# Designing a minibinder against an LppX_LprAFG lipoprotein

The site on this LppX_LprAFG lipoprotein from Propionibacteriales posed a mixed chemical problem. Built largely from loops and strands, it set greasy leucines and a proline beside hydroxyl groups and exposed backbone. A binder had to cover the former while finding hydrogen-bond partners for the latter. All structures and changes in binding described here were computed from modelled interfaces, not measured.

Target sequence: MPAPTRRLASALSVLVLAATAAGCGGGGDEAADKPTPTEVMQSAKKAFDDAASVRVQLATTSTPTEGNGVLGASGVVTPAPAFEGDVKVLLSGLTATVPVTSVDGTVYAKLPLTTTYAEIDPTEYGAPDPASFGRAEGGLSSLLTDLDGLKEDGQTRDGEQVLTTYAGTLPGDAVKRIVPSADAQADYPTKVGVDDDGRATTVRITGPFFADGADVTYDVDFSDYDREVTVDAPAT

Starting binder: ESEPHRYSRLVFKYLDKINSGNYTKEDAEKHLKYLRKLLSGPDIDADPEMVEELRSKGEKALKEAEEAEQ

Predicted complex (target, then binder):
């Protein structure tokens, strides 16, 4: 059930058209028809930011035993911004999956051991407002344009899709905006998978996401672009 | 803020102090007190493993604080 289809090359056509036609001013040749890795990331970011919604899934390969942090999330983001889903958190060494709805500037969560939503301040838990993942500035799509040393890394086949992979390095301050526990002084080797419609599908980030300083892989997946979604404040 | 939400927040506030290693006997007592209030109140979704972990951490912290006062 992939969000992108291989018959909709229009995103790649728009990518090529927008990047090469606007940049070249009519002096283009066949080299100008192939987007650079930077242009691919810029267009993938635009595809994310222009979508009515994107399903996001964040997960890590290991769980620290102490401290606070965001271990993952699974939900839908919109550019309003809004989020509806679950956030996996480390709360003073305890792991909890917390239902979260963030809409109209208010974060609602079912706190551990409770049955109803409450308005919460996510900074009290060492977490960002997950609606921020959908923002064009400082959200998940900003990771696509924050990469240093970006280059095409090959291709991989994912079922009926072919993903073109790109490798680069995220600066720690970019990673810290998404995962506040991350070491802002570290560099984060990163690989991005882009589908044949020019949409970012996978982002794999490796580095010290937690206070113990161990290298951990944090996987970010994007799917179901542009589904009709309404995020409403829950009953409290 | 409802009482269940307030007690949940306070349980984790005092747990954070305990895990920092900079806590008093009173802090450990408050952690256990608010855990008991939360579990005895309405609107509770008690995950048994989480409850036992919260209780165990509080009881260990209280014992350690009592030993430090002796």
């Amino acid at each position: 059930m992939p969000a992108p289809t291989r018959r909709l090359a229009s995103a790649l056509s728009v990518l090529v058209l927008a990047a090469t036609a606007a940049g070249c001013g009519g002096g283009g040749d066949e080299a100008a028809d192939k987007p650079t890795p930077t242009e691919v990331m810029q267009s993938a970011k635009k595809a994310f930011d222009d979508a009515a919604s994107v399903r996001v899934q964040l997960a890590t390969t290991s769980t620290p035993t102490e401290g606070n942090g965001v271990l993952g999330a699974s939900g839908v983001v919109t550019p309003a911004p809004a989020f509806e889903g679950d956030v996996k958190v480390l709360l003073s060494g305890l792991t909890a999956t917390v239902p979260v709805t963030s809409v109209d500037g208010t974060v609602y969560a079912k706190l551990p051991l409770t049955t109803t939503y409450a308005e919460i301040d996510p900074t009290e838990y060492g977490a960002p407002d997950p609606a921020s993942f959908g923002r064009a500035e400082g959200g998940l799509s900003s990771l696509l344009t924050d990469l240093d040393g970006l280059k095409e890394d090959g291709q991989t086949r994912d079922g009926e899709q072919v993903l073109t992979t790109y490798a680069g390095t995220l600066p720690g301050d970019a990673v810290k905006r998404i995962v506040p526990s991350a070491d802002a002084q570290a560099d984060y080797p990163t690989k991005v998978g882009v589908d044949d419609d020019g949409r970012a599908t996978t982002v794999r980030i490796t580095g010290p996401f937690f206070a113990d300083g161990a290298d951990v892989t944090y996987d970010v997946d994007f799917s179901d672009y542009d589904r009709e979604v309404t995020v409403d404040a829950p009953a409290t | 803020e409802s009482e269940p939400h307030r007690y949940s927040r306070l349980v984790f506030k005092y747990l954070d102090k305990i895990n920092s290693g900079n806590y008093t006997k009173e802090d450990a007592e408050k952690h256990l007190k608010y855990l008991r209030k939360l579990l005895s109140g309405p609107d509770i979704d008690a995950d048994p493993e989480m409850v036992e972990e919260l209780r165990s951490k509080g009881e260990k912290a209280l014992k350690e604080a009592e030993e430090a006062e002796q």

The starting design had 70 residues and three helices. Its first helix reached from the target's S92 and L94 to L111 and T116. The second and third helices met target L113, and the loop between them hydrogen-bonded to L113 and T115. Each trial was compared with the current lead, initially this design. Throughout, residues numbered below 60 belong to the binder and higher ones to the target.

## Trial 1: H5R/I44P

H5R/I44P ranked far lower. H5, in the first helix, had lain against target L111, T114, T116 and A118 and hydrogen-bonded to T116, while loop residue I44 only grazed L113 and T115. The variant could not be placed reliably. Either a long cation or a loop-stiffening proline might have been responsible.

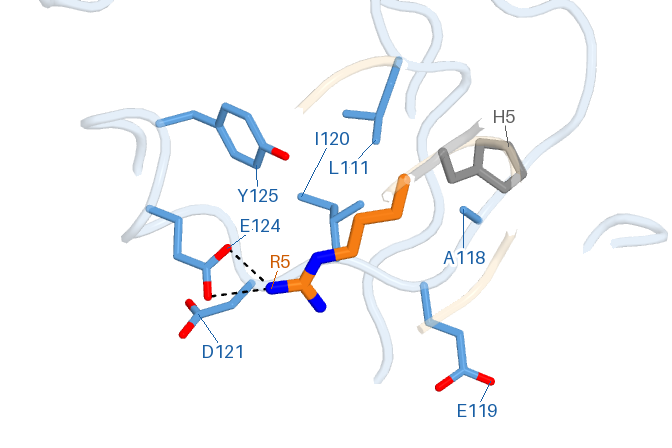
H5R near target L111, A118 and E119, with the old side chain gray, the new one orange and target residues blue. Only one of the repeated predictions is pictured each time, with dashes for its possible hydrogen bonds; only those that persist from model to model count as bonds in the text.

## Trial 2: H5F/K57L

H5F/K57L was predicted to bind worse. Phenylalanine kept a ring at position 5 but could not form histidine's side-chain hydrogen bonds. K57, in the third helix, had only brushed target L94. No dependable binding arrangement emerged, and the effects of the two replacements could not be separated.

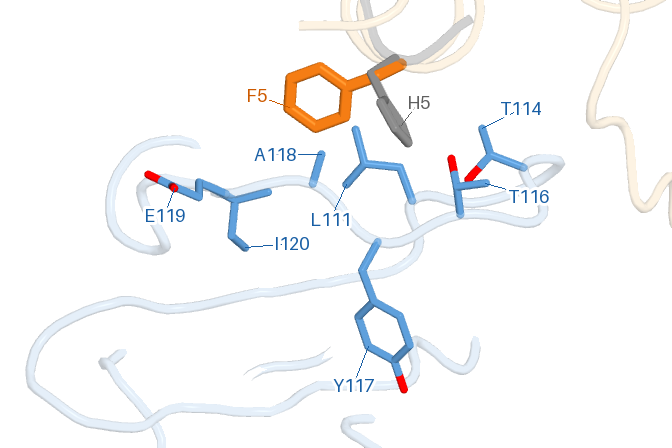
H5F beside target L111, T114, T116 and A118.

## Trial 3: P4A

Predicted binding improved with P4A, which became the current lead. Proline and alanine both made only glancing contact with target T114, although binder N19 gained contact with S92. The contacts explained little; alanine may have let the start of the first helix settle more favorably.

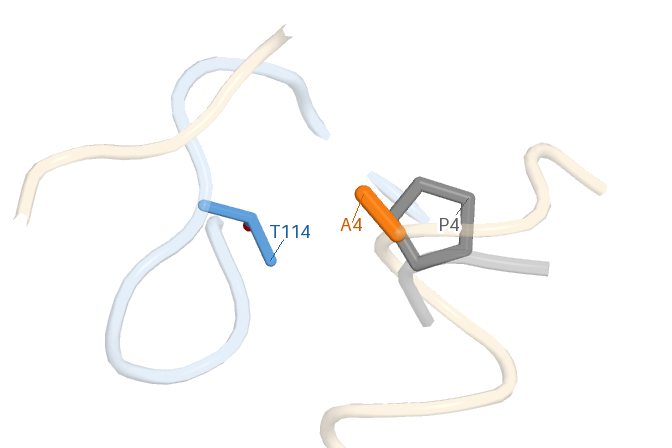
P4A next to target T114.

## Trial 4: H5R/H31F

H5R/H31F was predicted to weaken binding greatly, and its placement on the target was uncertain. H31, in the second helix, had made no consistent target contact, whereas H5 had hydrogen-bonded to T116. Arginine's second appearance in such a loss cast suspicion on it, though it was never tested alone.

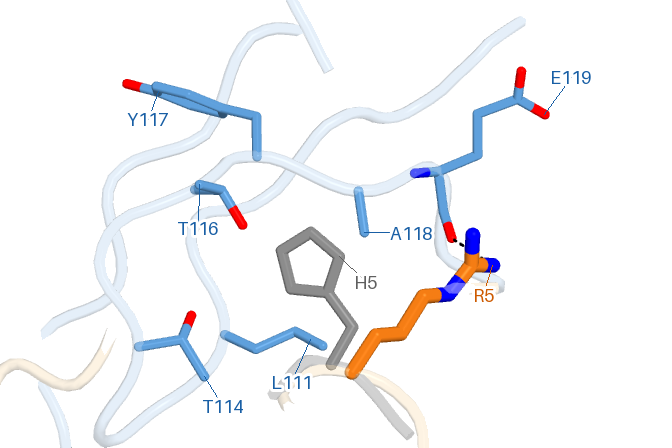
H5R with target L111, T114, T116 and A118.

## Trial 5: S8K/V51Y

S8K/V51Y ranked much lower. In the first helix, S8 had hydrogen-bonded to the backbone of target P112; lysine instead reached the L113 backbone and lay along L113 and T114. In the third helix, tyrosine kept valine's contact with L113.

The binder shifted, gaining contacts through D43 and A46, but H5 lost L111, T114 and its bond to the T116 backbone. The added bulk probably displaced it.

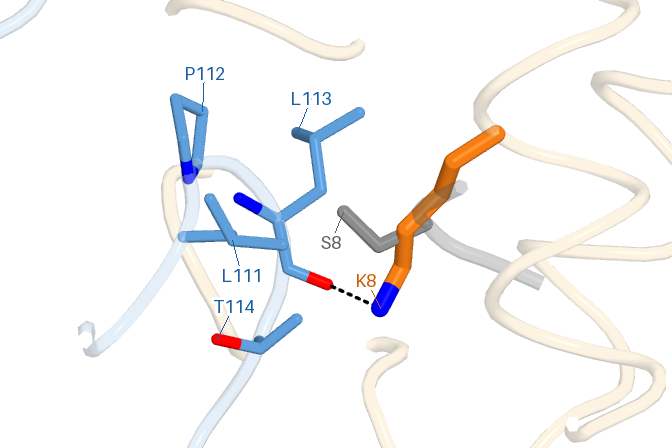
S8K alongside target P112, L113 and T114.

## Trial 6: N19Q/L38F

Predicted binding fell steeply with N19Q/L38F. N19, in the first helix, had touched target S92 and bonded to its backbone, and L38, in the second, had rested against L113. Both replacements kept the general chemistry but added size, possibly too much. The model found no convincing arrangement to show which mattered.

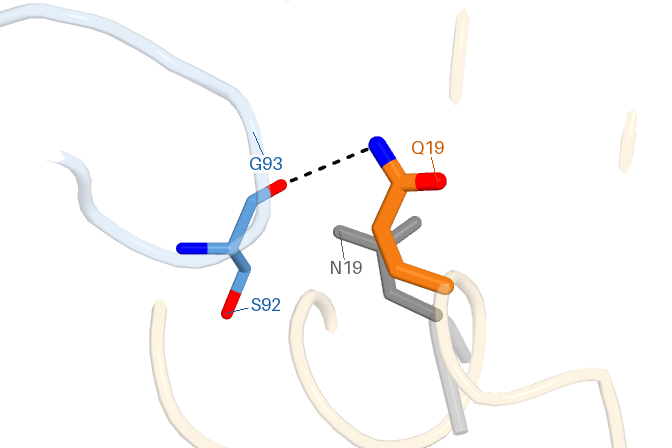
N19Q near target S92 and G93.

## Trial 7: L54M

L54M was predicted to bind far worse. This third-helix leucine had contacted target L94. Methionine kept that contact and also reached L113, while binder V51 lost its own hold on L113. The longer side chain may have intruded on its neighbor's packing.

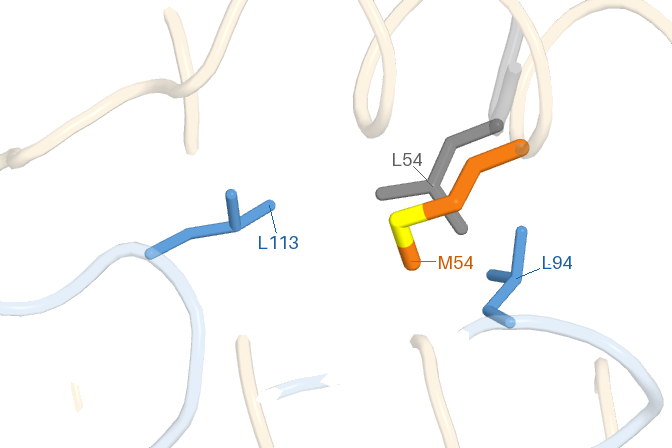
L54M with target L94 and L113.

## Trial 8: S8V/R9K

S8V/R9K left predicted binding essentially unchanged, and the lead stayed as it was. Valine gave up serine's hydrogen bond to target P112 for faint contacts with L111, P112 and T114. Lysine kept R9's contact with L111 but not its bond to the E119 backbone. Binder F12 traded P112 for L94, and N19 and V51 lost contacts. Neither hydrogen bond appeared indispensable in this combination.

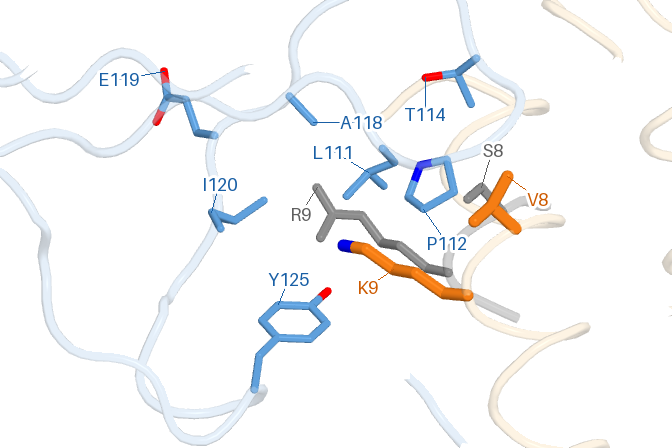
S8V/R9K near target L111, P112, T114 and E119.

## Trial 9: D43M

D43M reduced predicted binding. The main chain of loop residue D43 had hydrogen-bonded to target T115. Methionine contacted L113 instead, and binder R9 and K57 lost their links to E119 and L94. Since the lost T115 bonds came from the main chain, aspartate may have helped by shaping the loop.

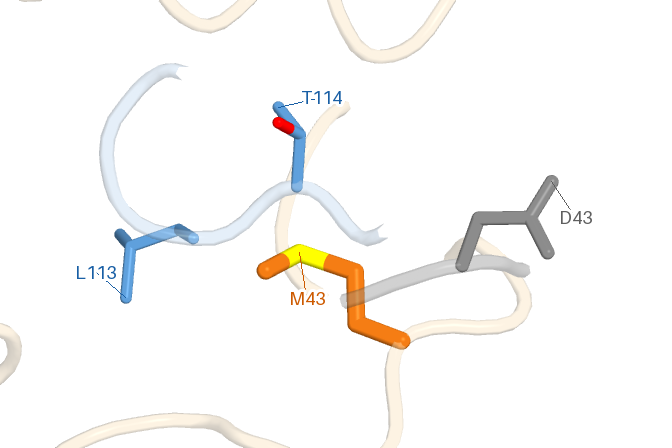
D43M near target L113 and T114, with the old binder overlaid on the new pose.

## Trial 10: L35A

L35A ranked lower. L35, in the second helix, had only skimmed target L113. Alanine made no lasting contact, and binder V51 also lost L113. The leucine may have mattered mainly by supporting neighboring side chains.

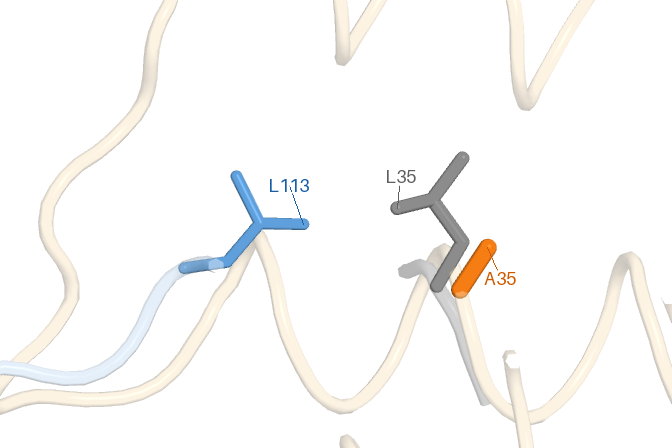
L35A near target L113.

## Trial 11: K57W

K57W was predicted to weaken binding severely. In the current lead, K57 lay against target L94, presumably through its hydrocarbon stem. With tryptophan, the complex could not be modelled with confidence. A broad, rigid ring may have fitted poorly where a flexible chain had served.

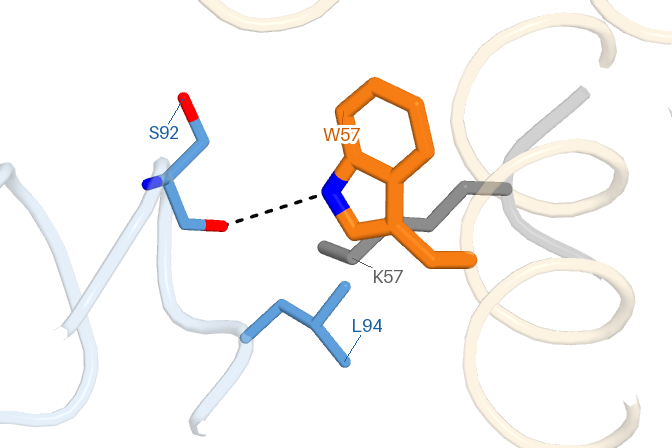
K57W beside target S92 and L94.

## Trial 12: D43L

Predicted binding was sharply reduced by D43L. The loop's hydrogen bonds to target T115 gave way to a slight touch, and binder R9 lost both L111 and E119. As with methionine, a hydrophobic replacement seemed unable to hold the loop in its bonding position.

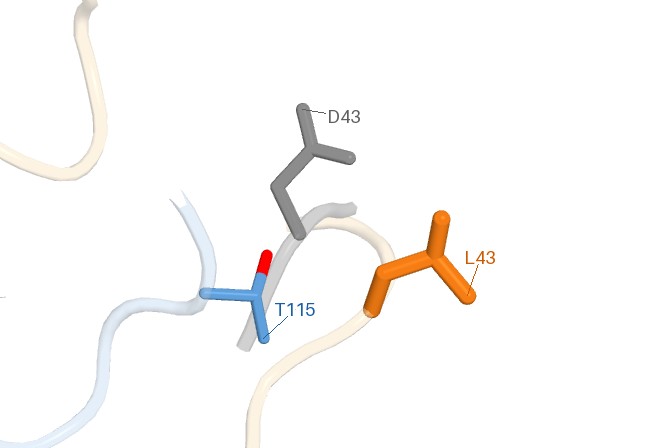
D43L next to target T115.

## Trial 13: H5Q

H5Q was predicted to strengthen binding and joined P4A in the current lead. Glutamine gave up histidine's packing against target T114 and T116 but retained L111, A118 and the hydrogen bonds to T116. It also bonded to the Y117 backbone. A flexible, neutral amide, able to donate and accept, probably matched this exposed backbone better than the ring had.

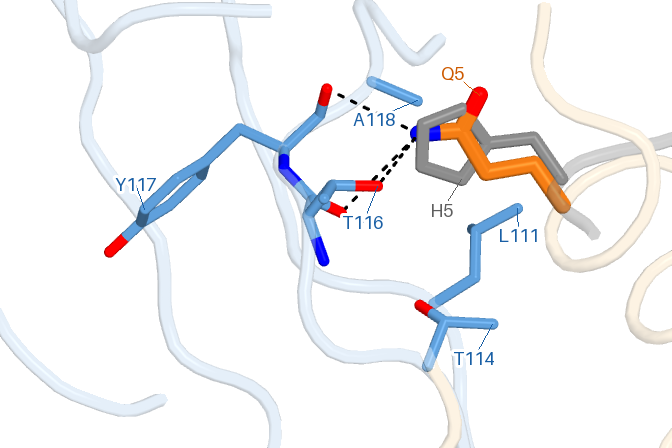
H5Q among target L111, T116, Y117 and A118.

## Trial 14: R9E

R9E ranked far lower. Glutamate still touched target L111, as arginine had, but binder Q5 lost its L111 contact. Repulsion from the target's nearby E119 and E124 was a plausible cause, consistent with the earlier tolerance of lysine alongside S8V.

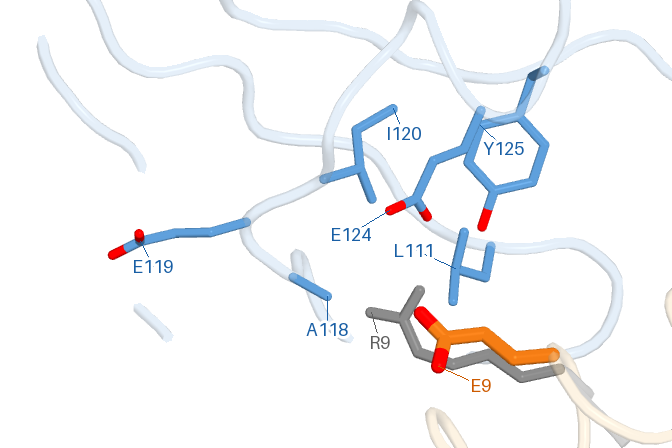
R9E near target L111, E119 and E124.

## Trial 15: E53Q

Predicted binding was about the same with E53Q, which was not carried forward. Both side chains lay against target L94 from the third helix, suggesting that this contact depended little on charge.

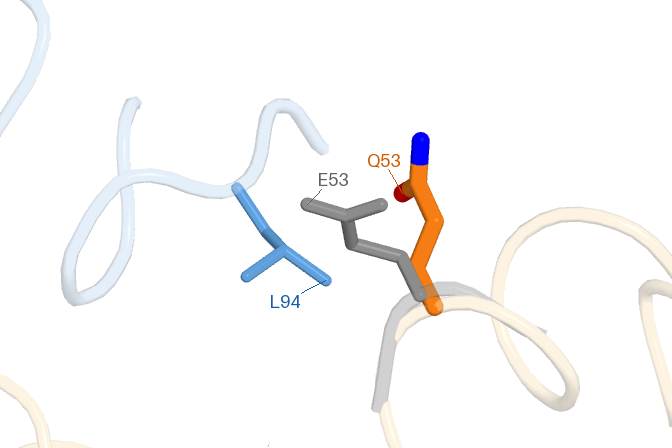
E53Q beside target L94.

## Trial 16: L38I/K57I

L38I/K57I was predicted to bind much worse. I38 maintained contact with target L113, but I57 only grazed L94, where lysine had packed. Binder D43 lost its bonds to T115, and V51 lost L113. Branching close to the backbone may have disturbed helix packing at either position.

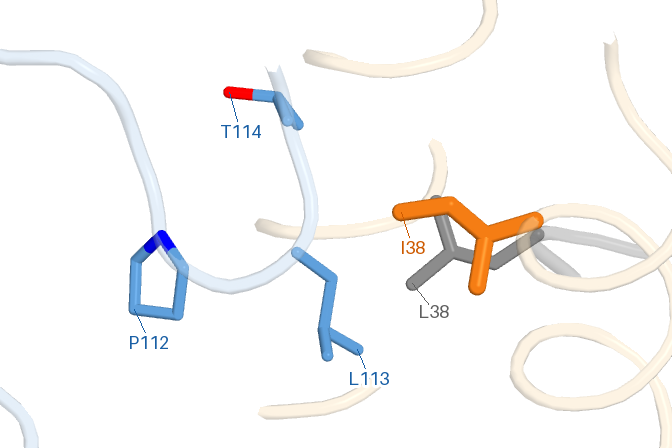
L38I near target P112, L113 and T114.

## Trial 17: D16A/N19D

D16A/N19D ranked higher and became the current lead. In the first helix, alanine gave up D16's hydrogen bond to target S92 and kept only a light touch. D19 contacted S92 but bonded to the backbone of G67, whereas N19 had bonded to that of S92. Binder F12 and M50 gained L94, while K57 lost it.

An aspartate one turn farther along may have suited the G67 loop and allowed closer packing around L94, but neither replacement was tested alone.

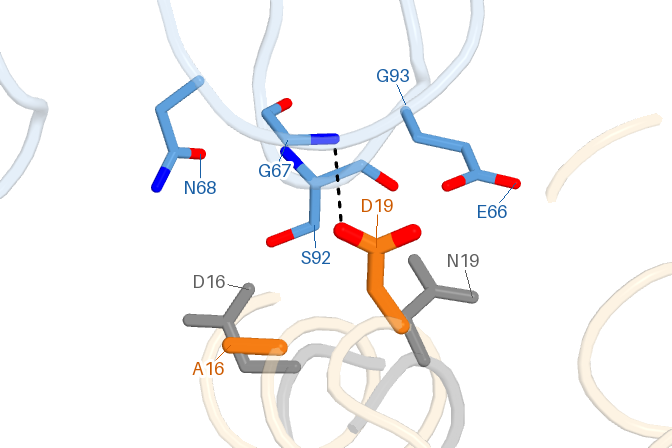
D16A/N19D near target G67 and S92.

## The final design

The best design overall carried P4A/H5Q/D16A/N19D. It was predicted to bind far better than the start, with a confidently modelled interface.

Final binder: ESEAQRYSRLVFKYLAKIDSGNYTKEDAEKHLKYLRKLLSGPDIDADPEMVEELRSKGEKALKEAEEAEQ

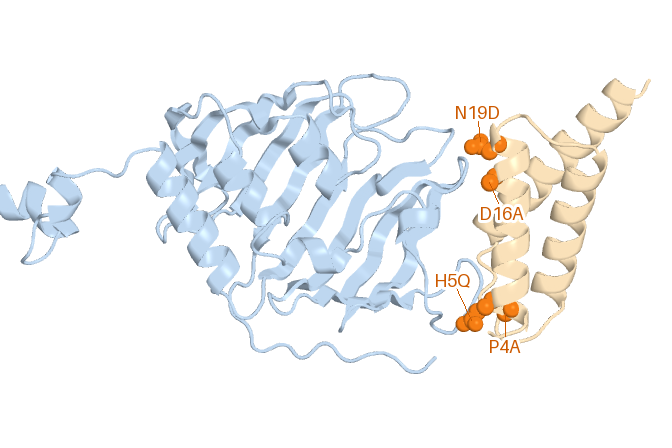
The final complex, with the target pale blue, the binder pale orange and side chains that differ from the start as orange spheres.

## What this target wanted from a binder

The predictions favored hydrogen bonds to exposed target backbone, combined with closely fitted hydrophobic packing. In the binder's first helix, that meant alanine at 4, a neutral amide at 5 for target T116 and Y117, a small residue at 8 and a positive one at 9. The pairing of A16 with D19 suited the region around target S92 and G67. In the loop, aspartate at 43 was preferred, with the main chains of 43 and 45 bonding to target T115 and L113.

Binder F12 covered target L91, L94 and P112, while L38, M50, V51, E53 and L54 gathered around L94 and L113. The predictions favored keeping leucine at 35 and 54, and accepted glutamate or glutamine at 53.

They argued against hydrophobic replacements at 43, a negative charge at 9 and tryptophan at 57. Arginine or phenylalanine at 5 and added bulk at 8, 19, 38 or 51 were also suspect, though seen only in paired replacements. New contacts tended not to help when they came at the cost of the loop's bonds to T115 or the packing around L111 and L113.